# Tuning an antibody against a Roseovarius formaldehyde-activating enzyme

The target is the glutathione-dependent formaldehyde-activating enzyme of Roseovarius. Its binding site spans a short helix and neighboring strands and loops, with many charged side chains.

Target sequence: MIKGACLCGAVAFRLEGKARDILGCHCGQCRKQSGFYWAATSVADEGLVMERDDGLAWFQSSQMARRGFCKICGSGLFWKPEDAPRTVVAAASLEPGHGLKMTAHVFLEDKGDYYEIGDGLPQFARFSGGENA

The binder is an antibody Fv, made of heavy-chain (HC) and light-chain (LC) variable domains.

Starting design: VH: DVQLQESGPSLVKPSQTLSLTCSVTGDSVTKNYWSWIRKFPGNRLEYMGYVSPSGNAYYNPSLKSRISITRDTSKNQYYLDLNSVTTEDTATYYCANRGGQYWGQGTLVTVSA VL: DIVLTQSPATLSVTPGNSVSLSCRASQSIDDNLHWYQQKSHESPRLLIKFIKMLLSGIPSRFSGSGSGTDFTLSINSVETEDFGMYFCQQRWDHPTTFGGGTKLEIK

Modelled complex:
């Protein structure tokens, strides 16, 4: 069981079921919301269990997806594609010791010009050959 | 605390539209994924589709040309419309949240002339 | 569509004996396999989520196991209240699907 929270604690949750390997997403929305690229895992929608949602707010970031964040401290926490039964969860929001590792970078076609990637992990222009969610 | 209740006709004629309502109490229709499931004679369950918290709907491909799932947030209700029914649509229809924690009692809909 | 095949279709058991119900997926669904019970004239009741996580209020005689494509629901020392239909469900991919069910009946 993996637990997570926003910076201020007003949004707290646990992950039930399997969480996938972490992916680094370099798309424009992920960069704008996070300030960098955004490293995240995913779980089945019903595997994201809210323990506290006082600060949870959602932004409809496209017709087919929304982004969850804390309205109090601003932490970007979730990306929810409406066409898949999974929710993407910010790796940085997870409590230490979860055991998940980043294994690839995706959406490199939209990479920012302010950083380089030097970790040797596979890099994909749009997708890792599987699902981002 | 969360309760779901189906309502609608128990008899529908072939070629008509089957229309059902699910009334939700104890939770907001905007805060969960709300589904329709049906059970045919012979105990086969079919997941028909859902409406998401944002109002988007997803349908089983086997039904996609005939099905519509919508909601009314002011009434805290969501709806099933199934067009062009045949006798093979005779089933008990359930509303439920997608995670399966809450179910309505079910309503039998018979399609016959 | 991901097909879930349940076996046997019917399982007759004397109360007090233990049983196992099988669910097989047509492709890997990781741990996204859930179990429901449905008694006559009742709505389905979620027993187990993610293979082996019992919901609150479900007796400890129920347990789940398996991985990937092969899953089992076990009932240790069946009680008279346990008779009815049992369905597995996956939500790994759209569309969500159920197995064909196993009827647990008194021998």
């Amino acid at each position: 069981m993996i637990k997570g929270a926003c910076l201020c604690g007003a949004v707290a949750f646990r992950l039930e079921g399997k969480a996938r390997d972490i992916l680094g997403c370099h798309c424009g929305q992920c960069r704008k919301q996070s300030g960098f690229y955004w490293a995240a895992t995913s779980v089945a929608d019903e595997g994201l269990v809210m323990e506290r949602d006082d600060g949870l707010a959602w932004f409809q970031s496209s017709q087919m997806a929304r982004r969850g964040f804390c309205k109090i401290c601003g932490s970007g926490l979730f990306w929810k594609p409406e066409d898949a039964p999974r929710t993407v969860v910010a790796a940085a929001s997870l409590e230490p010791g979860h055991g998940l590792k980043m294994t690839a970078h995706v959406f490199l076609e939209d990479k920012g010009d302010y950083y380089e990637i030097g970790d040797g992990l596979p890099q994909f222009a749009r997708f890792s050959g599987g699902e981002n969610a | 605390d969360v309760q779901l209740q189906e309502s609608g006709p128990s008899l529908v004629k072939p070629s008509q539209t089957l229309s059902l309502t699910c009334s939700v109490t104890g939770d907001s229709v905007t805060k969960n994924y709300w589904s329709w499931i049906r059970k045919f004679p012979g105990n086969r369950l079919e997941y028909m589709g859902y409406v998401s918290p944002s109002g988007n709907a997803y349908y089983n491909p086997s039904l996609k040309s005939r099905i519509s799932i919508t909601r009314d947030t002011s009434k805290n209700q969501y709806y099933l419309d199934l067009n062009s029914v045949t006798t093979e649509d005779t089933a008990t229809y359930y509303c439920a949240n997608r995670g399966g924690q809450y179910w309505g009692q079910g309503t039998l809909v018979t399609v016959s002339a | 569509d991901i097909v879930l095949t349940q076996s046997p279709a019917t399982l007759s058991v004397t109360p007090g004996n233990s049983v196992s119900l099988s669910c097989r997926a047509s492709q890997s669904i990781d741990d996204n396999l859930h179990w429901y019970q449905q008694k006559s004239h009742e709505s389905p009741r979620l027993l187990i989520k993610f293979i082996k996580m019992l919901l609150s209020g479900i007796p400890s005689r129920f347990s789940g196991s398996g991985s990937g494509t092969d899953f089992t629901l076990s009932i240790n020392s069946v009680e008279t209240e346990d008779f009815g239909m049992y369905f597995c469900q996956q939500r790994w991919d759209h569309p969500t699907t159920f197995g064909g069910g196993t009827k647990l009946e008194i021998k």

Numbering runs sequentially along each chain rather than following an antibody scheme, and residues without an HC or LC label belong to the target. Every structure and change in binding described here is computed, not measured. Each round mutates the baseline, the best design so far, and is judged against it.

## The heavy-chain loops near Glu82 and Asp45

Round 1 combines HC p.Tyr33Asp with LC p.Ile29Val. The tyrosine only grazes Asp45, Arg66, Lys80 and Glu82, and the isoleucine has no lasting target contact. Assuming the binder acquires both mutations, the complex is predicted to be far less stable. No reliable bound structure emerges, so contacts cannot show which mutation is responsible. Both are dropped.

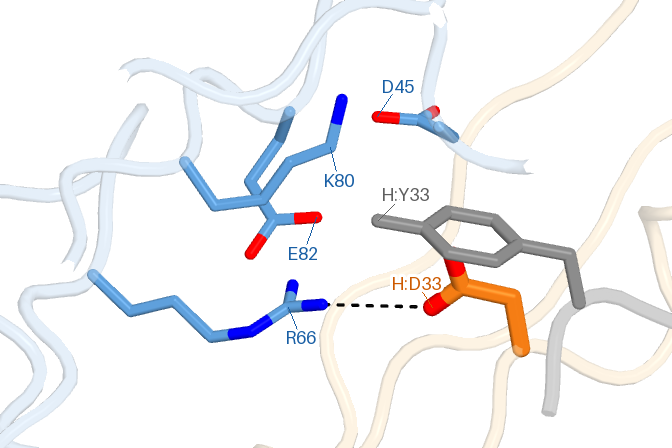
HC p.Tyr33Asp is shown with the old side chain in gray, the new one in orange, and target Asp45, Arg66, Lys80 and Glu82 in blue. Throughout, dashed lines are the polar contacts of just the one model drawn; the discussion ignores those that don't recur across predictions.

Round 2 tries HC p.Ser52Val, in CDR-H2, where the serine brushes Glu82. Versus the baseline, this variant is probably the weaker binder. The valine rests against Glu82, and HC Asn56 gains a hydrogen bond to the same glutamate. These added contacts do not explain the decline, and the starting design stays.

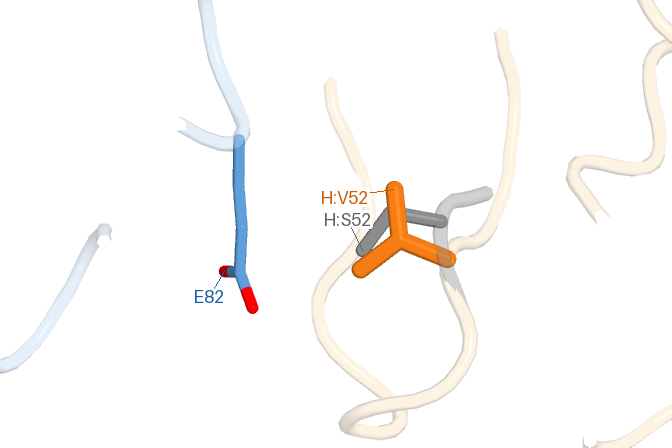
HC p.Ser52Val is shown beside target Glu82.

Round 3 pairs HC p.Ser52Val with HC p.Gly99Ile. The serine lightly touches Glu82, while the CDR-H3 glycine makes no consistent contact. With both in place, the target is predicted to be engaged better than by the baseline, and both are kept.

HC Ile99 lies against Asp45 and Glu46, and HC Val52 against Glu82. HC Asn56 and HC Tyr58 gain hydrogen bonds to Glu82 and HC Tyr33 meets Lys80, although the LC Trp92 backbone loses its bond to Arg86. Since the valine alone is unfavorable, the isoleucine probably supplies the benefit, by itself or in concert with it, by filling space beside the target helix.

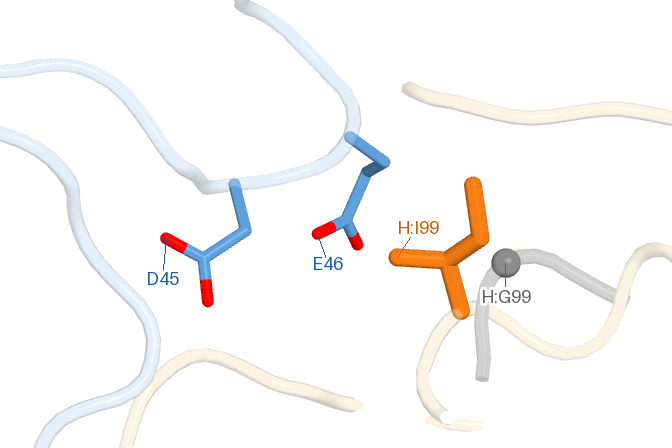
HC p.Gly99Ile is shown with target Asp45 and Glu46.

## Around the target helix and Lys18

Round 4 brings HC p.Tyr33Phe, HC p.Ile99Pro, LC p.Asp31Ser and LC p.Arg91Lys. The tyrosine contacts Lys80, and the isoleucine Asp45 and Glu46. The aspartate touches Lys18 and hydrogen-bonds to its backbone, while the arginine forms a salt bridge with Glu46. Carrying these mutations, the binder forms a far weaker predicted interaction than the baseline does, and they are discarded. The model yields no trustworthy placement. Proline might distort CDR-H3 by restricting its backbone, but its effect is not isolated.

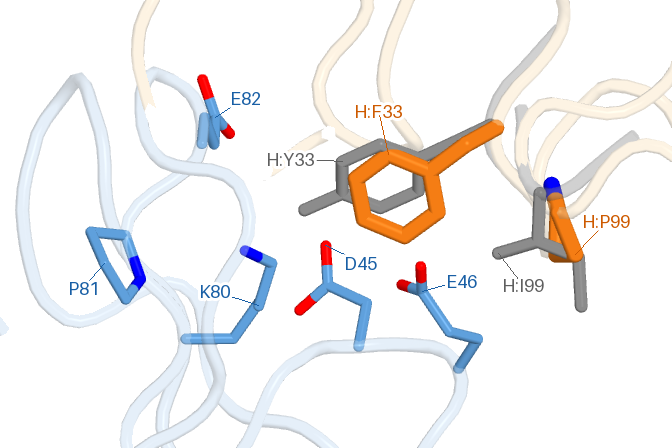
HC p.Tyr33Phe and HC p.Ile99Pro are overlaid on the earlier design's pose, with target Asp45, Glu46, Lys80, Pro81 and Glu82.

Round 5 makes LC p.Asp30Gly and LC p.Phe50Ala. The aspartate forms a salt bridge with Lys18, and the CDR-L2 phenylalanine lies across Glu16, Gly17, Ala44, Glu46 and Gly47. Against the baseline, the pair is predicted to leave a far poorer binder and is not kept. No dependable complex is found. Losing the charge pair, the ring's broad packing surface, or both is a plausible cause.

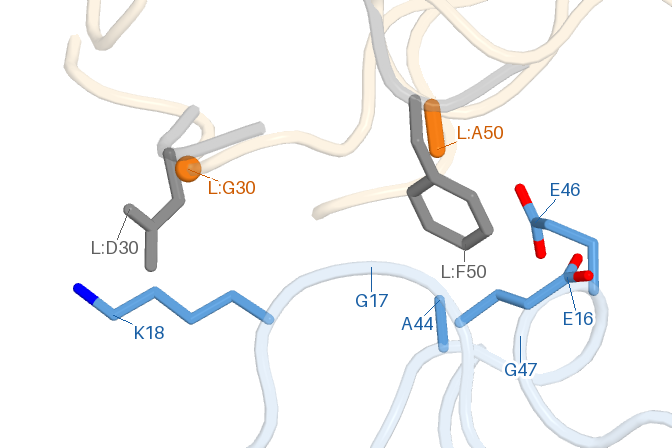
LC p.Phe50Ala and LC p.Asp30Gly are overlaid on the earlier design's pose, with target Glu16, Gly17, Lys18, Ala44, Glu46 and Gly47.

Round 6 tests LC p.Arg91Ala, replacing the CDR-L3 arginine that pairs with Glu46. Assuming the binder acquires it, the complex is expected to be more stable, so the baseline takes the alanine. It only skims Glu46 and Pro85, and LC His34 loses a hydrogen bond to Glu46, so contacts do not explain the gain. Perhaps accommodating a long, charged side chain here costs more than its salt bridge repays.

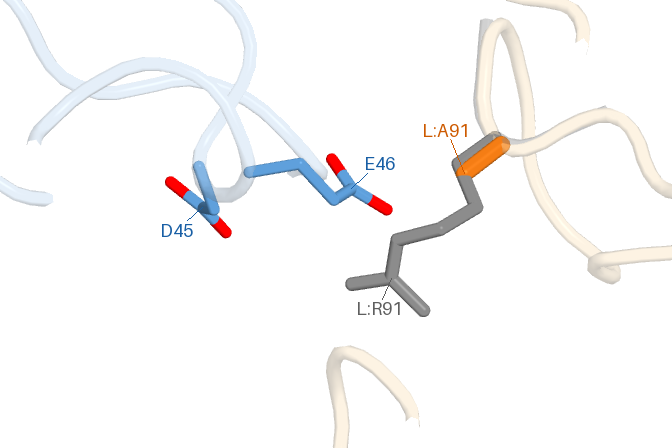
LC p.Arg91Ala is shown with target Asp45 and Glu46.

## Along the loop from Glu82 to Pro85

Round 7 combines HC p.Tyr58Ile, HC p.Gln101Leu, LC p.Asn32Val and LC p.Asp93Lys. The tyrosine contacts Met64, Glu82 and Asp83 and hydrogen-bonds to Glu82, whereas the glutamine has no regular target partner. The asparagine grazes Ala44 and Glu46, and the aspartate grazes Pro85. Versus the baseline, this variant is probably the stronger binder, and all four mutations carry forward.

HC Ile58 keeps the Asp83 contact, and LC Val32 settles against Ala44. HC Leu101 stays off the target, and LC Lys93 hardly reaches Pro85. Elsewhere, HC Asn56 meets Met64 and LC His34 regains its bond to Glu46. The nonpolar match of valine with alanine may help, but no single mutation can be credited.

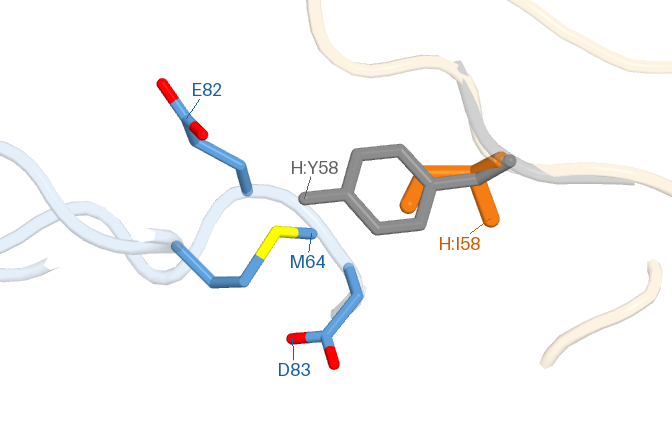
HC p.Tyr58Ile is shown with target Met64, Glu82 and Asp83.

Round 8 introduces LC p.His94Thr. This CDR-L3 histidine lies along Asp83, Ala84 and Pro85 and hydrogen-bonds to the Asp83 backbone. With threonine in place, the target is predicted to be engaged about as well as by the baseline, which is retained. Threonine only brushes Asp83 and Pro85, suggesting that the histidine's contacts bring little net benefit.

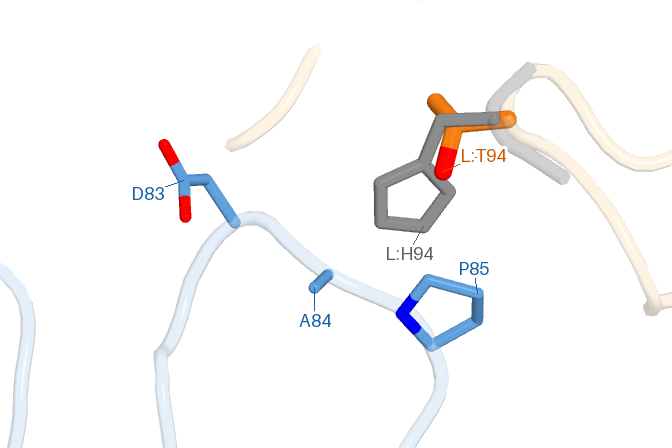
LC p.His94Thr is shown with target Asp83, Ala84 and Pro85.

Round 9 joins HC p.Gly100Leu to LC p.His94Leu. The glycine has no persistent target contact, and the histidine still lies along Asp83 to Pro85. Carrying both leucines, the binder forms a stronger predicted interaction and becomes the baseline.

LC Leu94 rests on Ala84 and Pro85 without the hydrogen bond, while HC Leu100 finds no steady partner. HC Tyr33 shifts from Lys80 to Glu82, HC Asn56 loses its bond to Glu82, and LC Asp31 leaves Gly17. Leucine plausibly suits the nonpolar alanine and proline, though an indirect effect of HC Leu100 on loop shape is also possible.

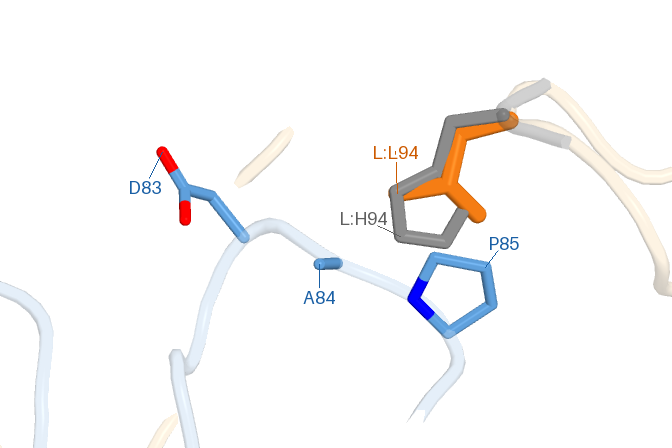
LC p.His94Leu is shown with target Asp83, Ala84 and Pro85.

## The heavy chain facing Arg66

Round 10 makes HC p.Lys31Tyr and HC p.Tyr33Asp in CDR-H1. The lysine just reaches Arg66, and the original tyrosine leans on Glu82. Against the baseline, the pair is predicted to leave binding about unchanged and is not adopted. HC Tyr31 makes no lasting contact, but HC Asp33 forms a salt bridge with Arg66. CDR-H2 gains contacts with Gln60 and Glu82, while LC His34 loses its bond to Glu46, so gains and losses may cancel. The same aspartate appears in round 1, which suggests that the earlier drop depends on the partner mutation or the surrounding sequence.

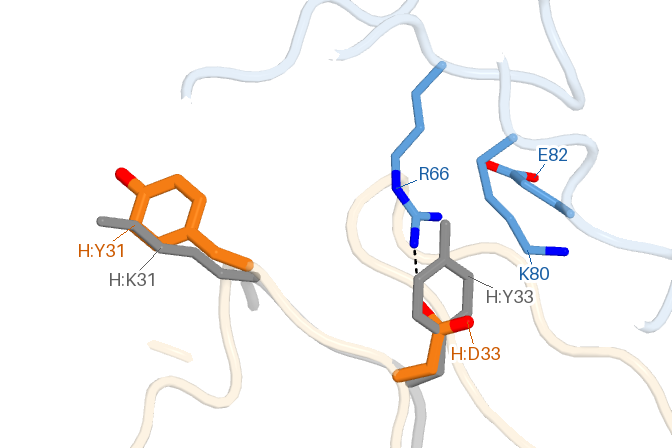
HC p.Tyr33Asp and HC p.Lys31Tyr are shown with target Arg66, Lys80 and Glu82.

Round 11 tries HC p.Tyr33Trp and HC p.Pro53Glu, whose old side chains contact Glu82 and Arg66, respectively. Assuming the binder acquires both, the modelled complex is about as stable as before, and the baseline stands. Tryptophan spreads over Arg66, Lys80 and Glu82, and glutamate adds a salt bridge with Arg66. Pairing with this arginine may only repay the cost of stripping water from the charges.

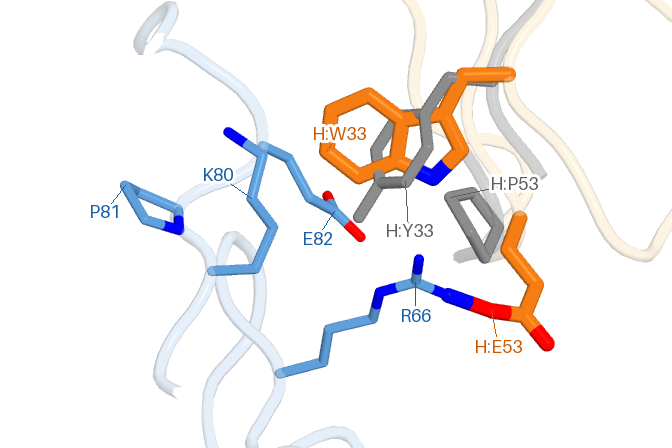
HC p.Tyr33Trp and HC p.Pro53Glu are shown with target Arg66, Lys80, Pro81 and Glu82.

## Across the site from Glu16 to Arg66

Round 12 tests LC p.Phe50Tyr, adding a hydroxyl to the ring that covers Glu16, Gly17, Ala44, Glu46 and Gly47. Versus the baseline, this variant is predicted to be much the weaker binder and is set aside. Tyrosine keeps those contacts and hydrogen-bonds to the Gly47 backbone, but LC Lys49 loses its bond to the Glu46 backbone. The hydroxyl may crowd a close fit or be costly to bury.

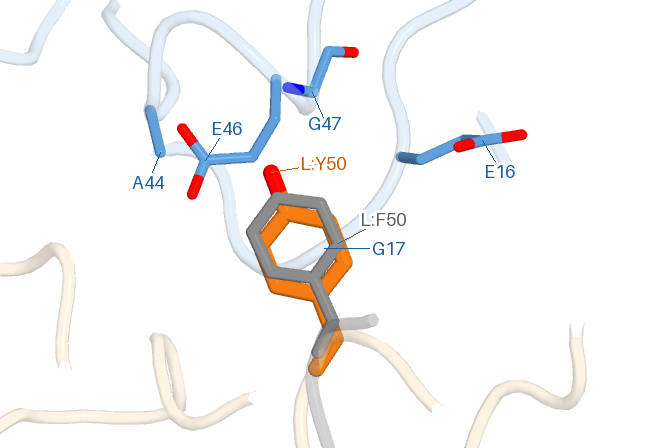
LC p.Phe50Tyr is shown with target Glu16, Gly17, Ala44, Glu46 and Gly47.

Round 13 introduces HC p.Ile99Gln, where isoleucine contacts Asp45 and Glu46. With glutamine in place, the target is expected to be engaged about as well as by the baseline, so isoleucine stays. Glutamine keeps the Glu46 contact, CDR-H2 gains contacts with Glu82, and LC Lys49 again loses its backbone bond. That loss alone is therefore unlikely to explain round 12. At HC position 99, reaching the helix seems to matter more than being nonpolar.

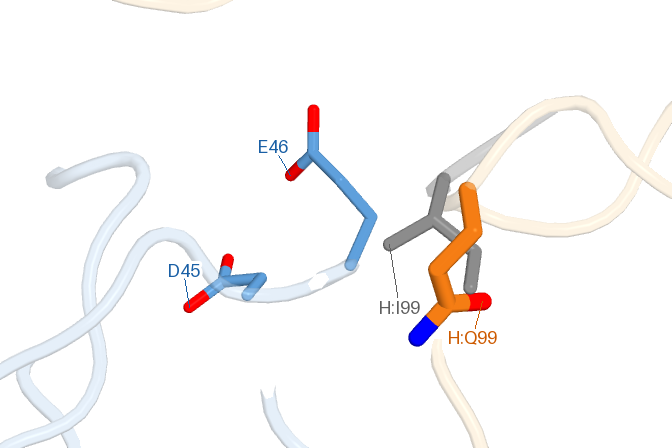
HC p.Ile99Gln is shown with target Asp45 and Glu46.

Round 14 makes HC p.Pro53Val, replacing the proline against Arg66. Carrying valine, the binder forms a predicted interaction that roughly matches the baseline's, and proline is retained. Valine also rests on Arg66. HC Tyr33 gains contact with Lys80 and a hydrogen bond to Glu82, while HC Ser54 and HC Asn56 lose bonds to Glu82 and the Gln63 backbone, respectively. The exchange appears roughly even.

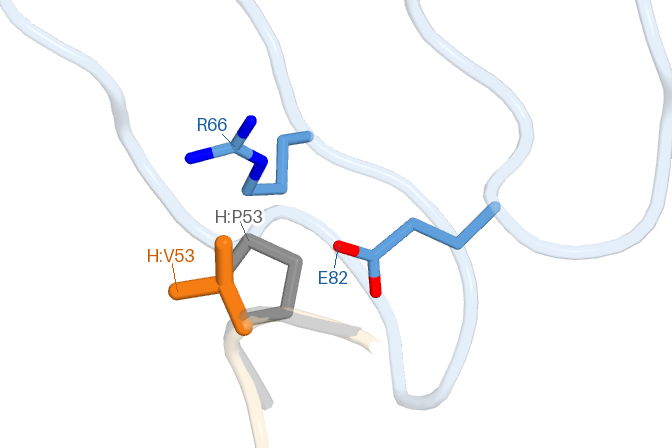
HC p.Pro53Val is shown with target Arg66 and Glu82.

Round 15 combines HC p.Tyr33Glu, HC p.Pro53Thr, LC p.Phe50Gly and LC p.Met53Lys. The tyrosine contacts Glu82, the proline Arg66 and the methionine Glu16, while the phenylalanine spans Glu16, Gly17, Ala44, Glu46 and Gly47. Against the baseline, the set is predicted to leave a far poorer binder and is dropped.

HC Glu33 forms a salt bridge with Arg66, as does LC Lys53 with Glu16. However, HC Thr53 only grazes Arg66, LC Gly50 holds none of the ring's contacts, and HC Ile99 leaves Asp45. Losing the ring is the likeliest cause, consistent with rounds 5 and 12, though it is not isolated here.

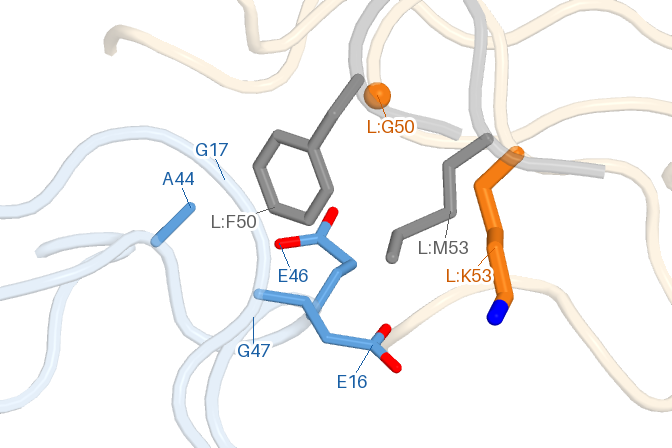
LC p.Phe50Gly and LC p.Met53Lys are shown with target Glu16, Gly17, Ala44, Glu46 and Gly47.

## The whole interface

The best design is the baseline from round 9, predicted to bind far better than the start. Its HC carries p.Ser52Val, p.Tyr58Ile, p.Gly99Ile, p.Gly100Leu and p.Gln101Leu, and its LC carries p.Asn32Val, p.Arg91Ala, p.Asp93Lys and p.His94Leu.

Final design: VH: DVQLQESGPSLVKPSQTLSLTCSVTGDSVTKNYWSWIRKFPGNRLEYMGYVVPSGNAIYNPSLKSRISITRDTSKNQYYLDLNSVTTEDTATYYCANRILLYWGQGTLVTVSA VL: DIVLTQSPATLSVTPGNSVSLSCRASQSIDDVLHWYQQKSHESPRLLIKFIKMLLSGIPSRFSGSGSGTDFTLSINSVETEDFGMYFCQQAWKLPTTFGGGTKLEIK

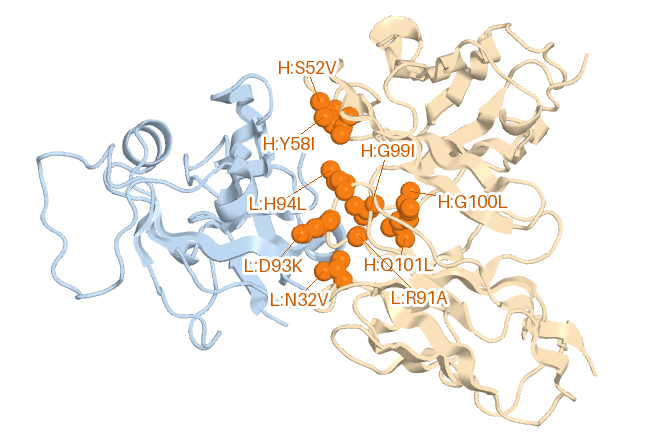
The final complex is shown with the target in pale blue, the binder in pale orange, and side chains that differ from the start as orange spheres.

Above all, the predictions favor phenylalanine at LC 50, lying between Gly17 and the target helix. Around that helix they favor a side chain that reaches Glu46 from HC 99, either isoleucine or glutamine, and a small alanine over arginine at LC 91. Nonpolar residues at LC 32 and LC 94 suit Ala44 and the Ala84–Pro85 patch, though their gains come only alongside other mutations, as do those of HC Val52 and HC Ile58.

The favored design also keeps salt bridges from LC Asp30 to Lys18, LC Lys49 to Glu16 and HC Arg98 to Asp45, none of them tested alone. HC 33 and HC 53 accept varied side chains in this design, but new salt bridges to Arg66 bring no predicted gain. The predictions argue against removing or hydroxylating the LC 50 ring, introducing HC Val52 by itself, and assuming that an extra polar contact means tighter binding.